User: How does this nanobody sit on its target, a DUF1697 domain-containing protein from Micrococcales?

Target: MTAYVALLFAVNVGGRSVPSTALRALSAELGFAGGRTVVNSGNLVVAAGSSGATSADDVGRLVRAGVAERFGVDATVAVLATERLAEVLEANPFTGTARETPARVQVLVGERDVDADGVARLAAEHAGPEEIAAAQGVLYVTYPDGIGRSRLTTTALARAAGTPVTGRNWNTVTRLLATAREVEAPGS

Starting nanobody: QVQLVESGGGLVQAGGSLRLSCAASERTFSDYNMGWFRQAPGKEREFVAAINWSGDDTDYADSVKGRFTISRDNNKNTISLQMNSLKPEDTAVYYCAAFDADSMHYTESAVNHWGQGTQVTVSS

Here is the predicted structure of the unmutated complex.
Amino acid sequence: MTAYVALLFAVNVGGRSVPSTALRALSAELGFAGGRTVVNSGNLVVAAGSSGATSADDVGRLVRAGVAERFGVDATVAVLATERLAEVLEANPFTGTARETPARVQVLVGERDVDADGVARLAAEHAGPEEIAAAQGVLYVTYPDGIGRSRLTTTALARAAGTPVTGRNWNTVTRLLATAREVEAPGS
Amino acid sequence: QVQLVESGGGLVQAGGSLRLSCAASERTFSDYNMGWFRQAPGKEREFVAAINWSGDDTDYADSVKGRFTISRDNNKNTISLQMNSLKPEDTAVYYCAAFDADSMHYTESAVNHWGQGTQVTVSS
């Protein structure tokens, strides 16, 4: 069975609350199978089960609606099937940083594919130490001086991408892929 | 829900050391990036240090780099802040904080849960 990774934007910050335990319970109520969460940043891994979902877009619509109804939070949701997430990880141009300091590599995902030309323009114009690239419809950013010292804002990244984006560091996306494969495994 | 309780505060002479601890509820500690903020009398609360959920990356305010070390023990659901070479300007209430695991910035607005705070006073 195919697993999907649903990434909720901007939950559990700024007064919005979608607890992981409740998100897992919601996934079962929506008819999804094998619901798991990864860390606290709004990462749900499911199989379609009896939900009626037949695509990543279906999963996104169902999760967004369920989250709004259950938690009163209208959160954008980006959804990747397992094989697409694997392709995203393989396409990471910053493999050295991902190996040495994985927390300092972010993968940023939108509801739509990012504008690769917009990202390339930002990368060419950016004067700071961060490295920026697009591949497979997503953004990759390194933060060599750590995130807290960076002047590269999420607003600037979203503008270049042409869509709102949500970021997950390399430790998180690696765990998401492993979790998605566990959900796909027989007898798991 | 994580609940955070700080300990280890107190009075210390300049040049001395203290170790702060923050105990968290067991269930979800390893889901969070963790950190410390501080607030001196009459000042805004400011970032001090953070450590990511997997424990392999840390960040520090410039004012404490080389003097303070943050660590975590996911088996005991604790984080610690080792504070060496303390200065009178380190006098503050220190707050434990839990962040979104994928927060790109360690700001007050990114904090999910706060501790109650513990007082550190550094005398000359």

Expert: CDR3 runs across the target's N40, S41, T172 and I147. CDR2 meets target N171 and R104, and CDR1 rests against target V39 and N40. Numbering is sequential along each chain, not an antibody scheme. All structures and outcomes here are computed predictions, plausible but unverified by measurement.

User: Is H105G something I'd regret ordering?

Expert: Not really; predicted binding is about unchanged. This CDR3 histidine hydrogen-bonds to the backbone of target I147, while glycine only grazes it, so that bond seems dispensable. The parent sequence, meaning the best so far, stays.

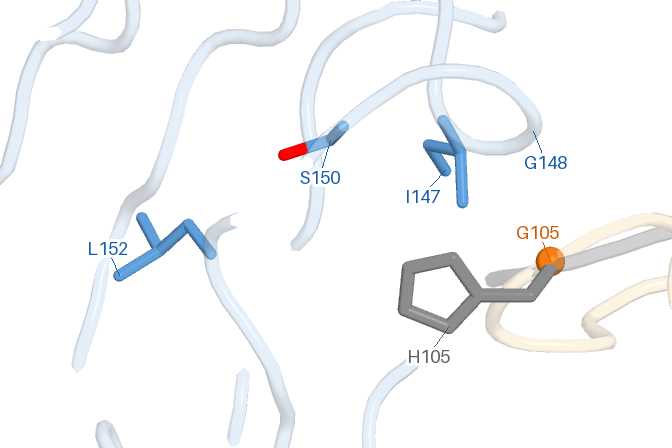
H105G near target I147 and G148, with the old side chain gray, the new orange and target residues blue. These views use one predicted model apiece and draw its polar contacts as dashes; some don't hold up in repeat predictions, and the text doesn't count them.

User: I'm worried S54N with D56G might wreck binding. Should I be?

Expert: No, the pair seems to leave predicted binding alone. Both CDR2 positions lose hydrogen bonds to target N171, but binder A101 and D102 gain bonds to target N169, perhaps compensating. Neither edit is kept.

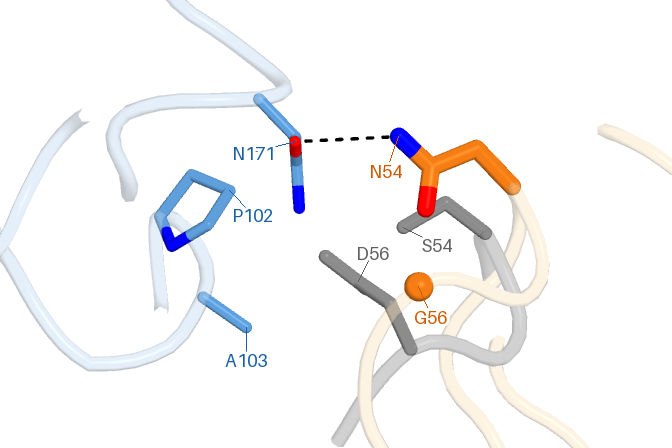
S54N and D56G near target A103 and N171.

User: Tell me whether A101L gains or loses affinity.

Expert: It loses predicted affinity. This CDR3 alanine lies against target V39, its backbone bonded to target N40. The mutant has no reliable placement; leucine may be too bulky here.

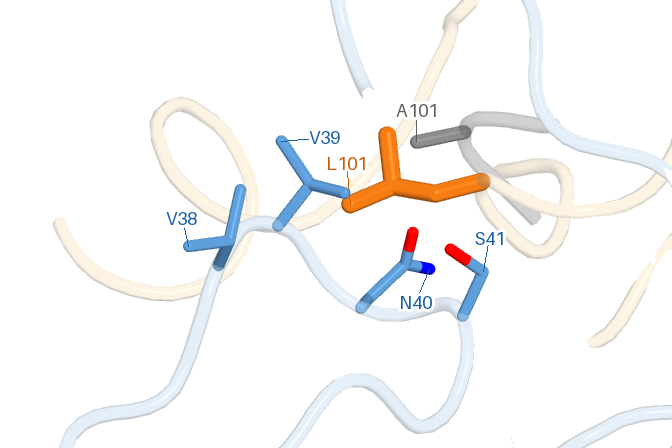
A101L laid onto the earlier pose, beside target V39 and N40.

User: Describe the change in predicted affinity from M104V.

Expert: It rises. In CDR3, methionine contacts target Q106, Y143 and I147. Valine keeps the first two and adds a backbone-to-backbone hydrogen bond with target G148, while binder Y106 settles against target I147. The shorter side chain may let the loop seat better. This becomes the parent sequence.

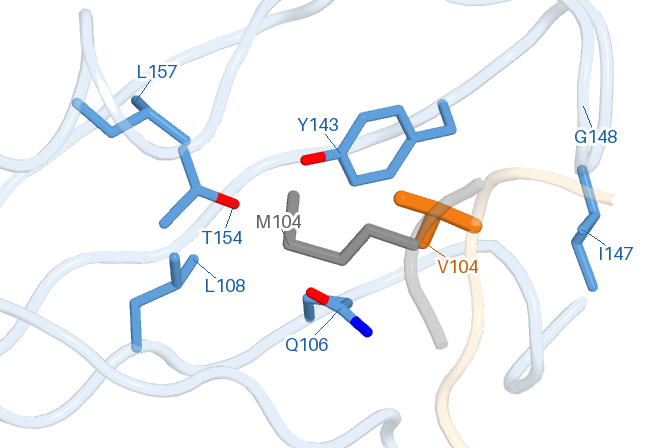
M104V among target Q106, Y143, I147 and G148.

User: Does D102F weaken or strengthen binding?

Expert: It greatly weakens predicted binding. This CDR3 aspartate hydrogen-bonds to target S41, N169 and T172. A phenyl ring cannot replace those bonds and probably crowds the polar site; the mutant cannot be placed with confidence.

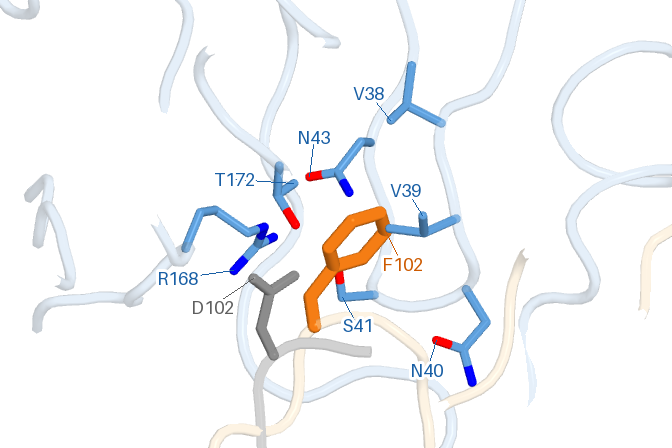
D102F laid onto the earlier pose, near target S41, R168 and T172.

User: Describe the binding consequence of Y32D.

Expert: Decline, as modelled. The CDR1 tyrosine rests on target N40, and aspartate hydrogen-bonds to it instead. That bond apparently does not repay the loss of the ring.

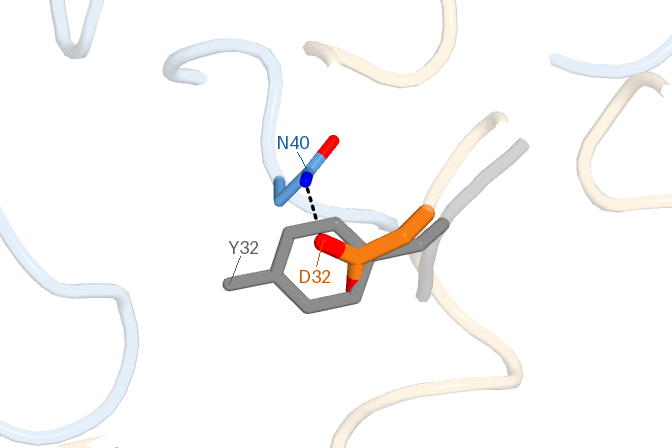
Y32D beside target N40.

User: Would I regret ordering D56H with D59S?

Expert: Probably; predicted binding gets much worse. In the parent sequence's CDR2, D56 hydrogen-bonds to target N171 and D59 forms a salt bridge with target R149. The mutant lacks both acids and any dependable pose, so the blame can't be divided.

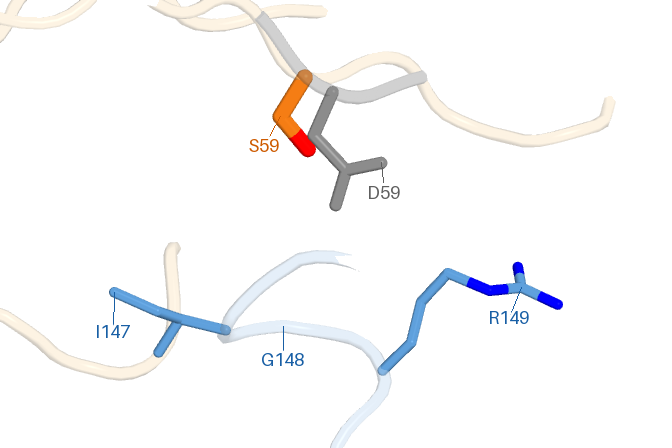
D59S near target G148 and R149.

User: Should I worry about D56S alone?

Expert: Yes, binding is predicted to worsen. Serine scarcely reaches target N171, and binder S54 loses its bond there too. Yet the S54N and D56G mutant tolerated similar losses against an earlier parent sequence, so those bonds are an incomplete explanation.

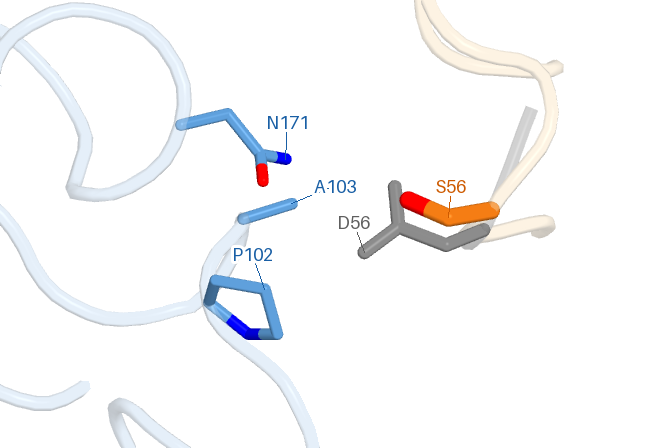
D56S near target A103 and N171.

User: Does W53Y with N112L gain or lose affinity?

Expert: It gains a great deal of predicted affinity. In CDR2, tryptophan lies against target V39, N171 and R175; tyrosine keeps V39 and hydrogen-bonds to target T172's side chain and backbone. In CDR3, leucine trades asparagine's bonds to target N12 and N40 for nonpolar contact with target V13. Either edit could drive the gain, and both enter the parent sequence.

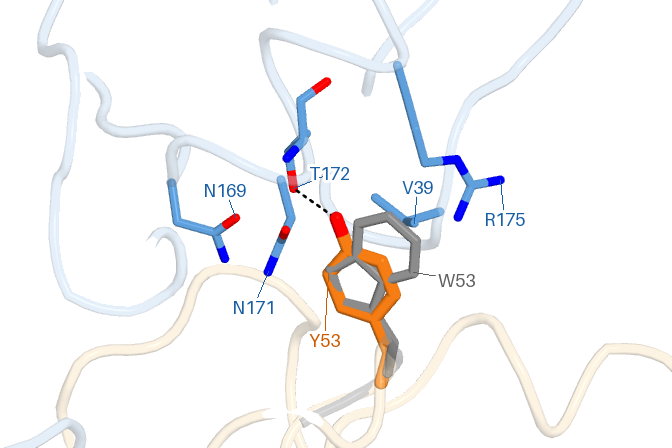
W53Y near target V39, T172 and R175.

User: How does predicted affinity change with Y53H?

Expert: It falls sharply. Histidine still meets target V39 but loses the bonds to target T172, and binder D56 lets go of target N171. The smaller ring probably cannot reach where tyrosine's hydroxyl does.

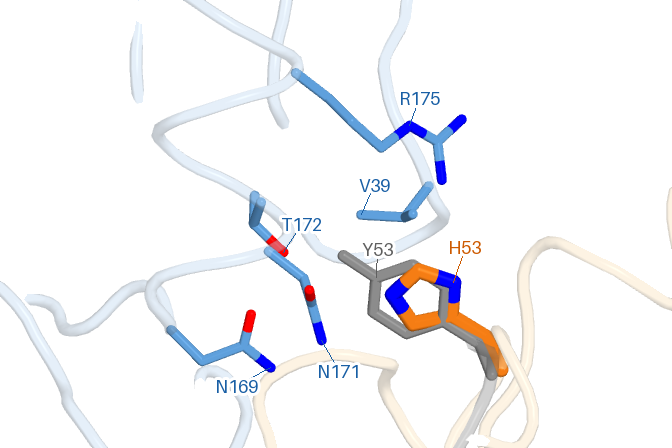
Y53H near target V39, N171 and T172.

User: Does Y53I with S54D weaken or strengthen binding?

Expert: It weakens modelled binding considerably. Isoleucine merely brushes target V39 and makes no bond to target T172. Aspartate at 54, where serine hardly touched target N171, gains a salt bridge with target R175, which apparently cannot offset the pair's losses.

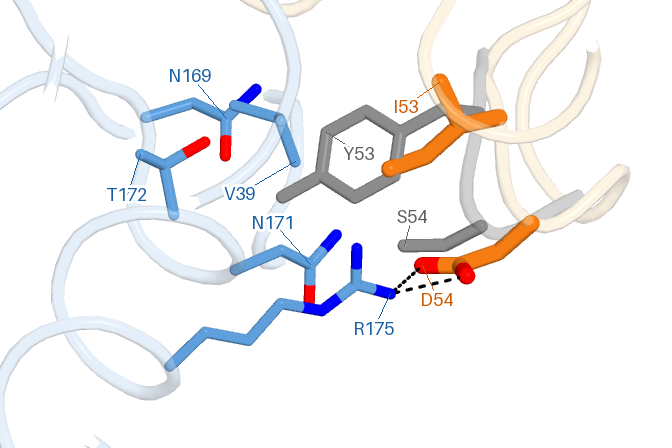
Y53I and S54D near target V39, T172 and R175.

User: What about Y32H with Y53H?

Expert: Decline, by prediction. H32 rests on target N40 as tyrosine did, while H53 again lacks the bonds to target T172. The drop is milder than with Y53H alone, for reasons the contacts leave unclear.

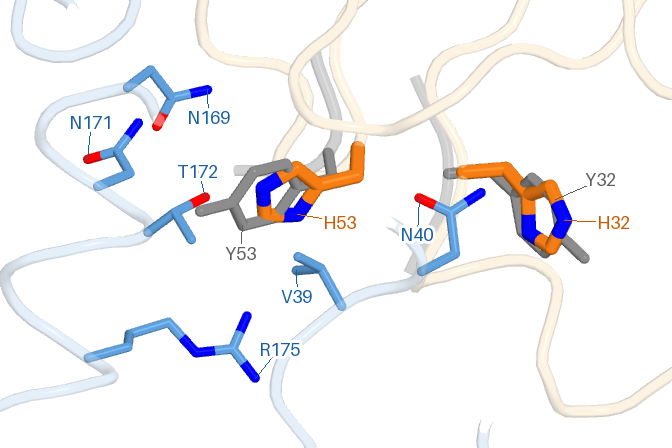
Y32H and Y53H near target V39, N40 and T172.

User: Is S103W an order I'd regret?

Expert: Not really; predicted binding holds about level. This CDR3 serine only skims target I147. Tryptophan lies against target L108, I147 and T154, but binder V104 loses its hold on target Q106, Y143 and G148. The changes may cancel, and the parent sequence stays.

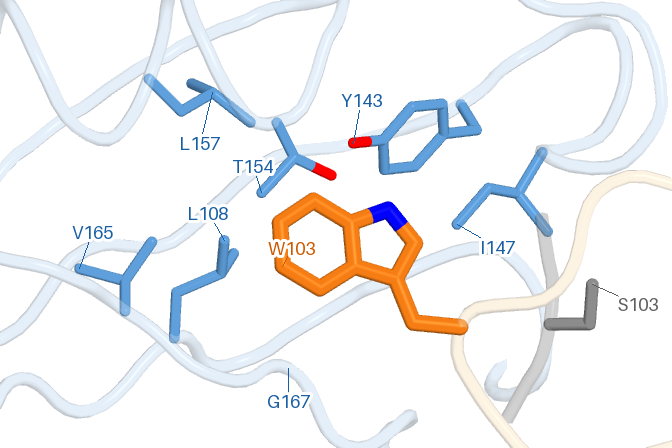
S103W among target L108, I147 and T154.

User: I'm worried F99T might wreck binding. Should I be?

Expert: Yes, binding is predicted to worsen badly. CDR3's F99 bonds to target N40 through its backbone. Threonine hardly meets N40, and binder Y106 leaves target I147. The ring may support the loop's shape.

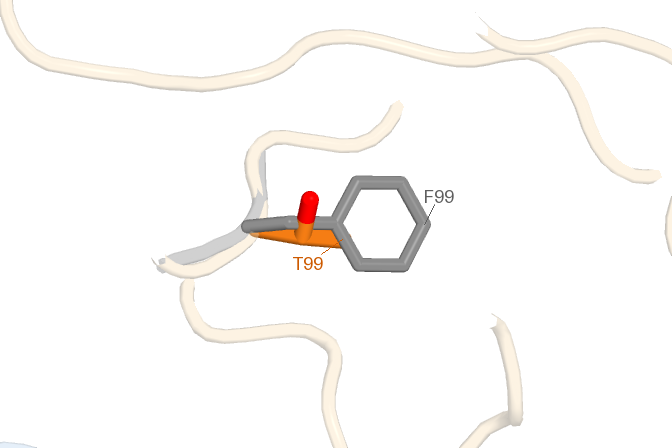
Close-up of F99T, with no target residue near enough to draw.

User: Tell me whether Y106A gains or loses affinity.

Expert: It loses much predicted affinity. This CDR3 tyrosine covers target I147 and G148. Alanine makes no lasting contact and the nanobody shifts, suggesting the ring steadies the whole pose.

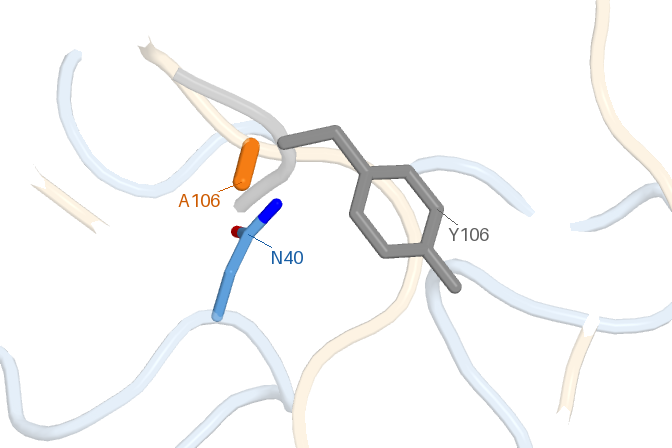
Y106A, with the old binder laid onto the new pose and target N40 drawn.

User: Describe the change in predicted affinity from D100T with Y106F.

Expert: It falls. Phenylalanine preserves the contacts with target I147 and G148. CDR3 position 100 moves from target S41 to N12, and binder A101 loses its backbone bond to target N169. That points toward D100T, though the missing tyrosine hydroxyl could also matter.

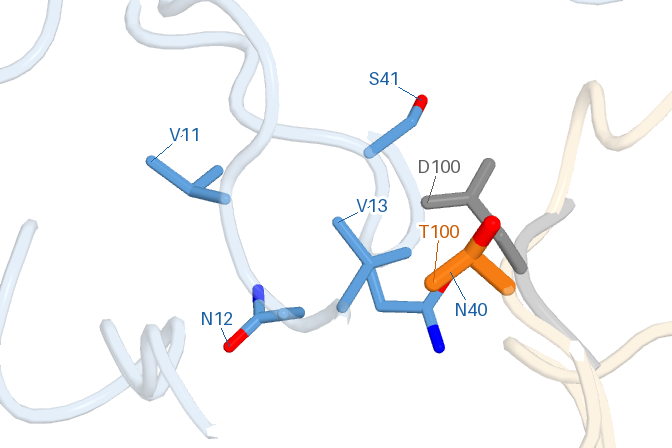
D100T near target N12, N40 and S41.

User: Does S103V weaken or strengthen binding?

Expert: It strengthens predicted binding, and joins the parent sequence. Like serine, valine only skims target I147, now also Q106. Binder H105 gains packing and a hydrogen bond at target S150, while binder Y32 leaves target N40 and binder L112 leaves target V13. The benefit may come through loop shape, since direct contact explains little.

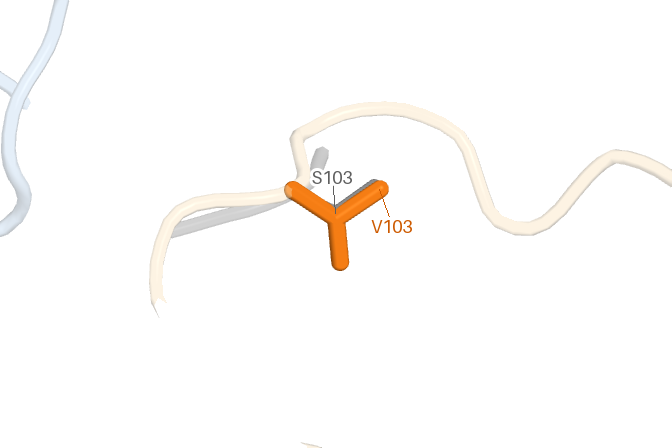
Close-up of S103V, with no target residue near enough to draw.

User: Which design is best overall?

Expert: The one carrying W53Y, S103V, M104V and N112L. It is predicted to bind far better than the start, with a confidently modelled interface.

Final sequence: QVQLVESGGGLVQAGGSLRLSCAASERTFSDYNMGWFRQAPGKEREFVAAINYSGDDTDYADSVKGRFTISRDNNKNTISLQMNSLKPEDTAVYYCAAFDADVVHYTESAVLHWGQGTQVTVSS

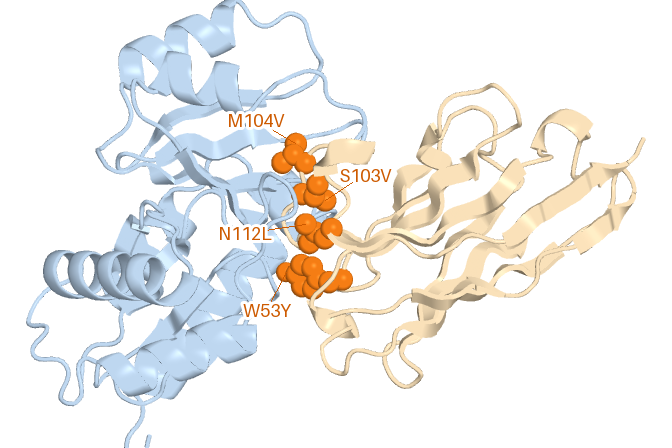
The final complex, target pale blue and binder pale orange, with changed side chains as orange spheres.

User: So what does this target want from a binder?

Expert: The predictions favor an aspartate at binder 102, bonded to target S41, N169 and T172, and a tyrosine at 53 reaching that same threonine. They favor a small alanine at 101 against target V39, compact valines at 103 and 104, and aromatic rings at 99 and 106, the latter covering target I147 and G148. Binder acids at 57, 59 and 62 pair with target R104 and R149, though none is tested alone. Aspartates at 56 and 100, tyrosine at 32 and leucine at 112 are worth keeping, on less clear evidence.

They disfavor bulk at binder 101 or 102, histidine at 53, and stripping the rings from 99 or 106. A new hydrogen bond or salt bridge is no guarantee of a predicted gain when it displaces a fit that already works.